# An antibody Fv against the strand surface of CcmA

The binder covered a surface built mostly of β-strands on the cell shape determination protein CcmA from Roseobacteraceae. Acidic and basic side chains lay close together there, among small polar residues and a few hydrophobic ones. All structures and outcomes described here were predicted by computation, and none was measured.

Target sequence: MADYKTSSSPSAPSQTERKRSTFADDLRIEGNITCEGILEFGGQLTGDLTADAVVLTPTARVKGSVRARQLTIEGKLEGDVTAMHVSIKTGARVMASVAYDRLDIASGAQVEGAYSRVDAGKFKL

Starting Fv: VH: EVQLVQSGAEVKKPGASVKVSCKASGYTFTDHDMHWVRQAPGQGLEWIGYIRTEFGVTTYARKFQGRVTMTADTSTSTVYMELSSLRSEDTAVYYCARLKHPTRWSFAYWGQGTLVTVSS VL: DVQVTQSPSSLSASVGDRVTITCRSSQSLEDEDFPVSLSWYLHKPGKAPQLLIYEVSNRASGVPDRFSGSGSGTDFTLTISSLQPEDFATYYCQQYYRMQWTFGQGTKVEIK

Here is the predicted structure of the unmutated complex.
């Protein structure tokens, strides 16, 4: 006999692939963004950003904390990063404290801050 | 209400180390960095560095590189700052401080301060 | 390294006076992508510092409107429009630049 001890079941979307949210370069957000799938962000954000995969496009200006399994930075980020796989592309400007398992920095990226490798098993993403 | 409560005053000899604690309450400890700032007698405020409390990732001011170590204990919501090879000029009140918001680089929350006296 | 210099180092004023304290950075704090991060604090002996102004001109919660901040580039100003007895203290500016927090050396305001 199966035992049920849950207080409630979350209302999960039906997923066979990750959903994609795309924000254009004219958005200005003060607040937090949380999603379960892929987030392509090109606007200005003052706040925290959490998703499964994040792409900060070349127009992105993010001041705050970013949490993701995969983070690709083509734009500008200031603050903190917690991500298992971090890819910083040519033209990006990153001034952050970065906790990562895998890091790839392209030639021509501007990076400053503290960069610390964290074992993959310690991430709670 | 955010509160930062520090350990008591310390008296040390030159060459020793000191470890000051800062216990946080009123917020989710791992969501915010903890900074340390000091003020020597007759001097201004001086930033020492900060720790990301979730993983213990640190950033120190260049002046303190090699002499300062910060650690965090998430089970007690406590940050520690250890300063080694103490000199008389390290006599100061040491403050832990938290930013107003992770996205604002201003210190809205401060501990009560810990006087560390270094004397021969 | 970006440094911040305050002037004057000290001043004496009477209750009701307008007081102006300036803060100069060794290089421009302007950033095309992000707001200038310059803050002002009040500090009394035996107390923790108190945030007055953040991001150049925003008053922190509970700070009286006689306190105002302004400036751009390298030059920033804290103004107290009508000095009160409780305003005698040391005032500090603080900048953030490239993951470094730097304080000015302080301005001591004495009530005459």

Numbering runs sequentially along each chain, not by an antibody scheme. Binder residues are marked heavy or light, and unmarked residues belong to the target. Each step was built on, and compared with, the best design so far, called the reference.

## Heavy CDR2 and light CDR1

Step 1 combined heavy R52M and heavy V57Y, and predicted binding decreased sharply. Heavy R52 had lain against D80 and S97, hydrogen bonding to T82 and the backbone of V81 and S97, while heavy V57 touched S116. The variant could not be placed reliably, so its contacts were unknown. Methionine lacks arginine's hydrogen bond donors, but the bulkier tyrosine may also have mattered.

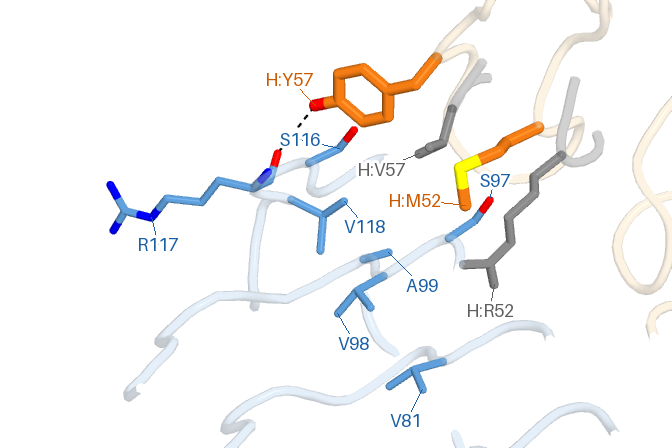
Heavy R52M and heavy V57Y near V81, S97 and S116, with old side chains gray, new ones orange and target residues blue. The close-ups each come from a single predicted structure, whose polar contacts are dashed; the discussion ignores those that don't recur across predictions.

In step 2, light F34Q made modelled binding little different, and the reference stood. The ring had spread over R61, V62, K63, K76 and E78. Glutamine kept the K63 contact and hydrogen bonded to T46, while light D31 lost its salt bridge to R93. The new polar contact may have offset those losses.

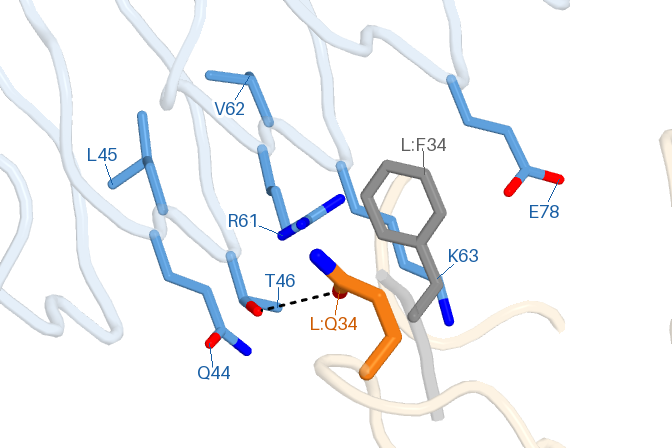
Light F34Q beside T46, R61, K63 and E78.

## The loops around K63

When step 3 introduced heavy T103G, the predicted complex was tighter, and the variant became the reference. Glycine gave up threonine's contact with T46 but kept the backbone hydrogen bond to K63. Heavy P102 settled against G64 and S65, and heavy Y50 bonded to S97, although heavy W105 left K63 and light Y96 lost its bond to E78. Removing the branched side chain probably let the loop fit the surface more easily.

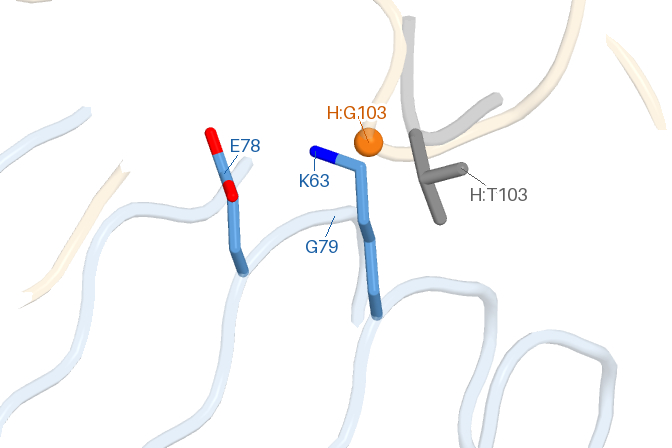
Heavy T103G near K63, E78 and G79, with the old binder laid onto the new pose.

Carrying heavy G103R and light Y96T, the step 4 binder was expected to bind less well than the reference. Arginine reached T46 and K63 and kept the backbone bond, but heavy P102 lifted from G64 and S65. Light Y96 had touched M95, whereas threonine found no lasting partner. Either loss could have been responsible.

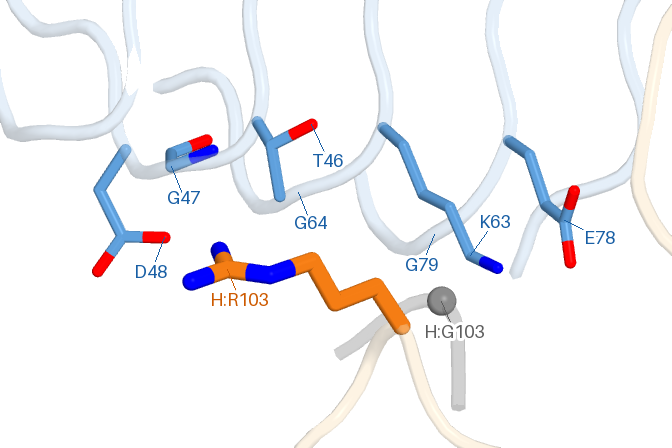
Heavy G103R among T46, K63 and G64.

As a result of light D31V and light E55Q in step 5, predicted affinity fell. The carboxylates had formed salt bridges with R93 and K63 respectively, whereas valine only grazed E78 and glutamine hardly reached K63. The bond from heavy G103 to K63 and the bridge from light D33 to K76 also disappeared. This basic patch seemed to prefer acidic partners.

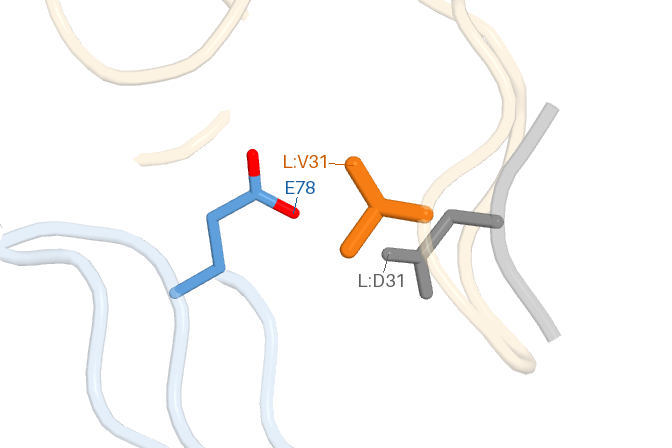
Light D31V near E78, with the old binder laid onto the new pose.

## The strand from K76 to T82 and its neighbours

For heavy D33N with light F34E in step 6, computed binding increased, and both were carried forward. Heavy D33 had sat close to the like-charged D80, and asparagine replaced that repulsion with a hydrogen bond. Light F34, by then resting on L77, E78, R93 and M95, gave way to a glutamate that touched K63 and paired with K76. Both changes made electrostatic sense, although this step could not separate them.

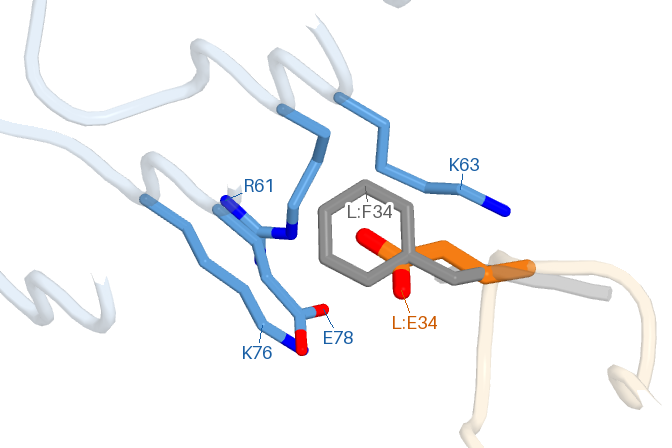
Light F34E near K63, K76 and E78, with the old binder laid onto the new pose.

In step 7, heavy T59I and light Y96W made predicted binding weaker. Isoleucine firmed up a marginal contact with A114. Tryptophan lay on E78 and M95 but lacked tyrosine's hydrogen bond to E78, and heavy R104 left T46. The added hydrophobic contact apparently did not repay the cost.

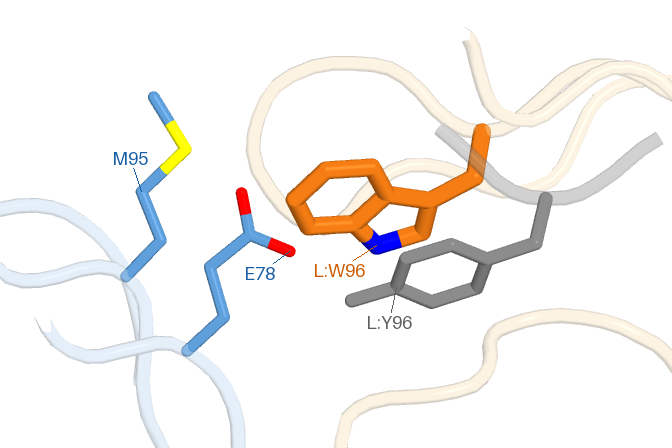
Light Y96W beside E78 and M95.

When heavy R52Y and light Y96R were introduced in step 8, the modelled complex was far weaker. Tyrosine at heavy 52 preserved the bonds to V81 and T82 but no longer bonded to S97 or covered D80. Arginine at light 96 abandoned E78 for M95, and heavy R104 lost its salt bridge with E30. A hydroxyl was probably an incomplete substitute for the guanidinium group, though the light substitution may have contributed.

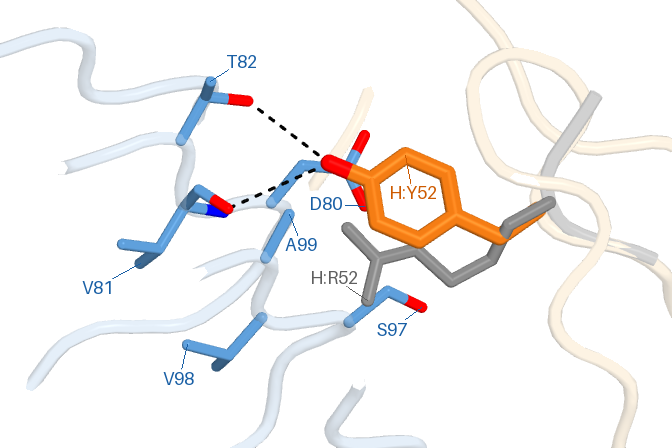
Heavy R52Y near D80, V81, T82 and S97, with the old binder laid onto the new pose.

With heavy R52I and light D33P, the step 9 binder was severely impaired in predicted binding. Isoleucine still touched D80 and S97 but made none of arginine's hydrogen bonds. Proline rested against R61, where aspartate had formed a salt bridge. Both sites thus kept contact while losing polar pairing, which suggested that filling the space was not enough.

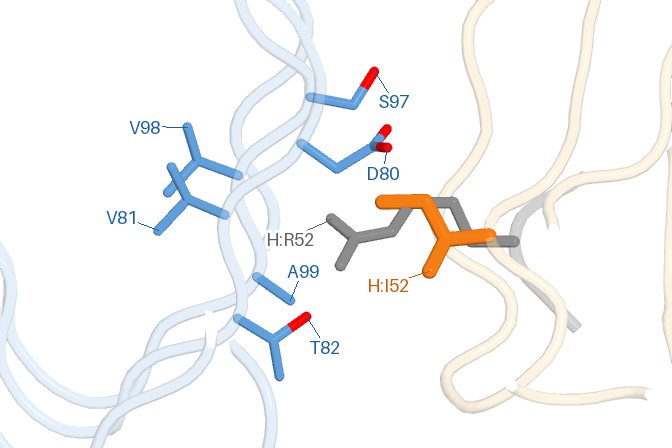
Heavy R52I among D80, V81, T82 and S97.

## The flanks at R93 and K122

Through light E34F and light R98K, step 10 gained predicted affinity and supplied the next reference. The restored phenylalanine covered R61, V62, K63, K76, L77 and E78, and the bond from heavy G103 to K63, absent since step 6, returned. Lysine kept arginine's contact with M95 and salt bridge with E112 without crowding the positive R93. Broader packing, reduced repulsion or both could explain the gain. The result also hinted that heavy D33N had been the useful part of step 6.

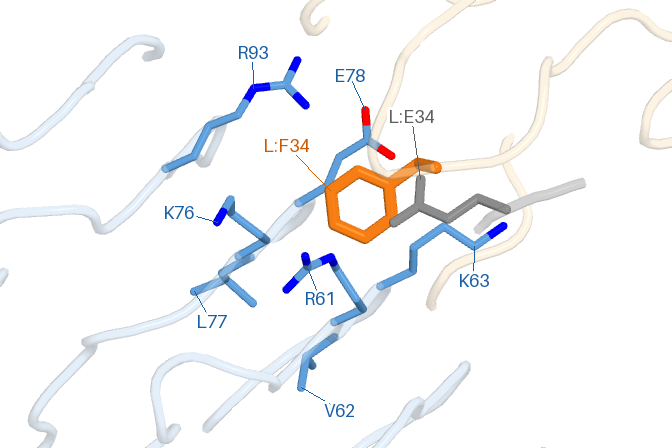
Light E34F among R61, K63, K76 and E78.

Step 11 paired heavy F55G with light Y96W, and computed binding decreased. Heavy F55 had nestled against T82, V118, K122 and F123. Glycine held none of them, and heavy V57 slipped off S116. Since tryptophan touched E78 as tyrosine had, the missing phenyl ring was the more obvious suspect, though it was not tested alone.

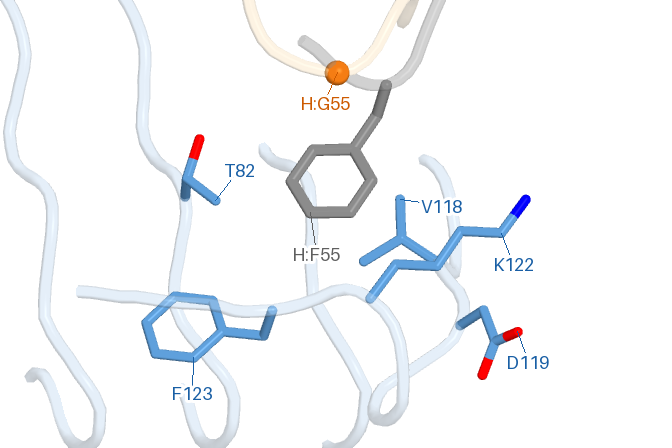
Heavy F55G beside T82, V118, K122 and F123.

In step 12, heavy E54Y and light D33V left predicted binding about the same, and neither was kept. Tyrosine exchanged a salt bridge with R67 for packing and a hydrogen bond there, and also bonded to the backbone of K122 and K124. Valine lost the bridges to R61 and R93 but lay against both, and against K76. The new contacts may have balanced the lost ion pairs.

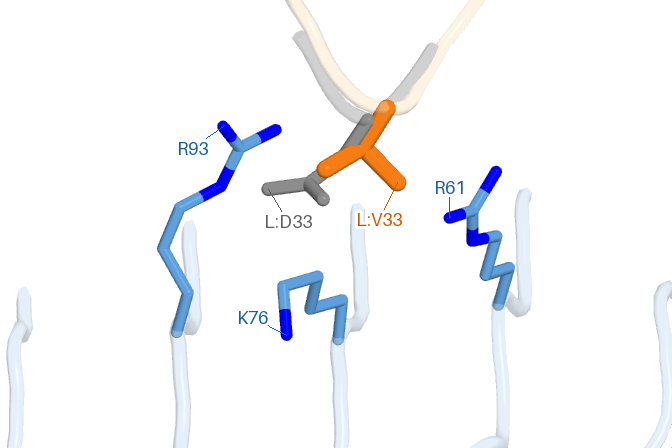
Light D33V beside R61, K76 and R93.

When step 13 brought in light Y96W and light K98D, the modelled complex was about as tight as the reference, which stayed in place. Tryptophan added contact with M95. Aspartate paired with R93 but faced the like charge of E112, lysine's former partner, and heavy R104 lost E30 and T46. Lying between opposite charges, light 98 seemed able to find a partner with either sign.

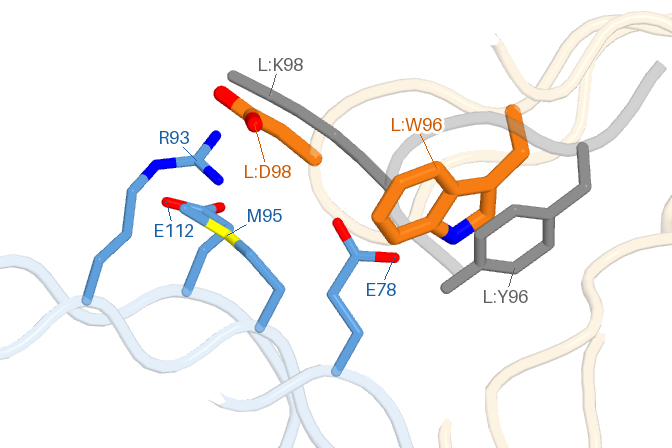
Light K98D and light Y96W near E78, R93, M95 and E112.

## Heavy CDR2 and heavy CDR3

Carrying heavy R52H and heavy W105R, the step 14 binder fell below the reference in expected binding. Histidine only brushed T82 and A99 in place of arginine's hydrogen bond network, and heavy N33 lost its bond to D80. Heavy W105 had bonded to E78 and covered G79, whereas its replacement formed a salt bridge with E78 and bonded to the M95 backbone. Those additions apparently failed to compensate.

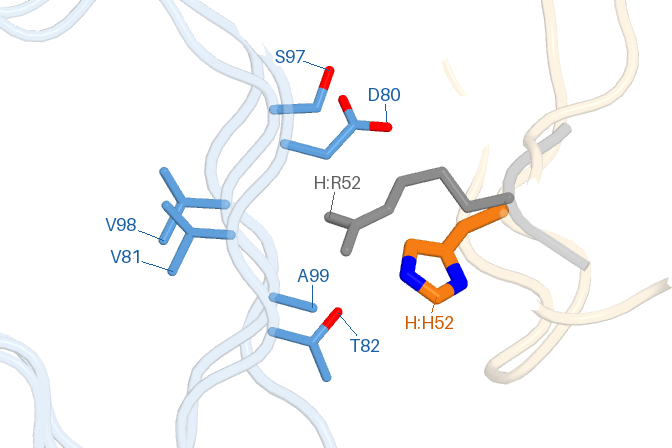
Heavy R52H near D80, T82, S97 and A99.

As a result of heavy P102Y and heavy G103D in step 15, modelled affinity declined. Proline had fitted against G47, D48 and G64, with a main-chain hydrogen bond to G47, while tyrosine lay on G64, S65 and D80 without that bond. Aspartate touched T46 and K63 but lost glycine's backbone bond, and heavy W105 no longer bonded to E78. The larger side chains probably displaced the loop.

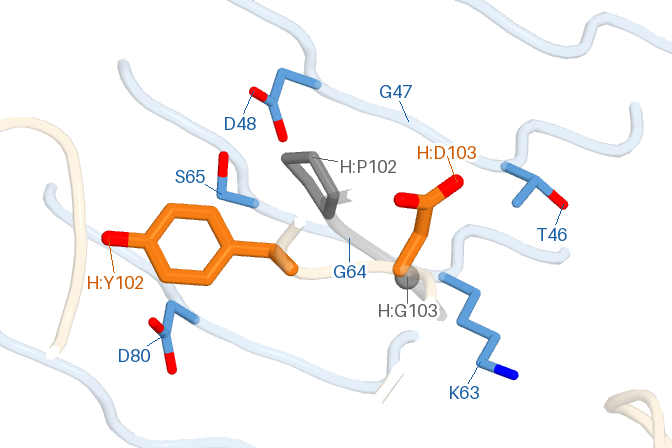
Heavy P102Y and heavy G103D among T46, G47, K63, G64 and D80.

## The interface as a whole

The best design was that of step 10, with predicted binding far better than the start and a confidently modelled interface. It differed from the start by heavy D33N, heavy T103G and light R98K.

Final Fv: VH: EVQLVQSGAEVKKPGASVKVSCKASGYTFTDHNMHWVRQAPGQGLEWIGYIRTEFGVTTYARKFQGRVTMTADTSTSTVYMELSSLRSEDTAVYYCARLKHPGRWSFAYWGQGTLVTVSS VL: DVQVTQSPSSLSASVGDRVTITCRSSQSLEDEDFPVSLSWYLHKPGKAPQLLIYEVSNRASGVPDRFSGSGSGTDFTLTISSLQPEDFATYYCQQYYKMQWTFGQGTKVEIK

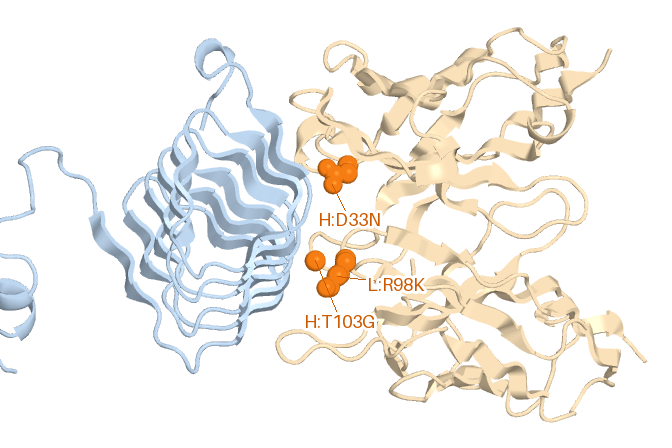
The final complex, with the target pale blue, the binder pale orange and the side chains that differ from the start as orange spheres.

On the heavy chain, the predictions favored arginine at 52 to bond with V81, T82 and S97, a neutral amide at 33 opposite D80, and an aromatic ring at 55 against V118 and F123. Proline at heavy 102 and glycine at heavy 103 suited backbone bonding to G47 and K63. Of these preferences, only the glycine was isolated by a single substitution.

On the light chain, they favored acids at 31 and 55 facing R93 and K63, and lysine at 98 beside E112, together with phenylalanine at 34. Light 34 also tolerated polar residues, while no variant replacing light Y96 improved on its reference. The changes to avoid, each inferred from paired substitutions, were replacing heavy R52, placing an acid beside D80, removing the heavy F55 ring, enlarging heavy 102 and 103, and neutralizing light D31 and light E55 together.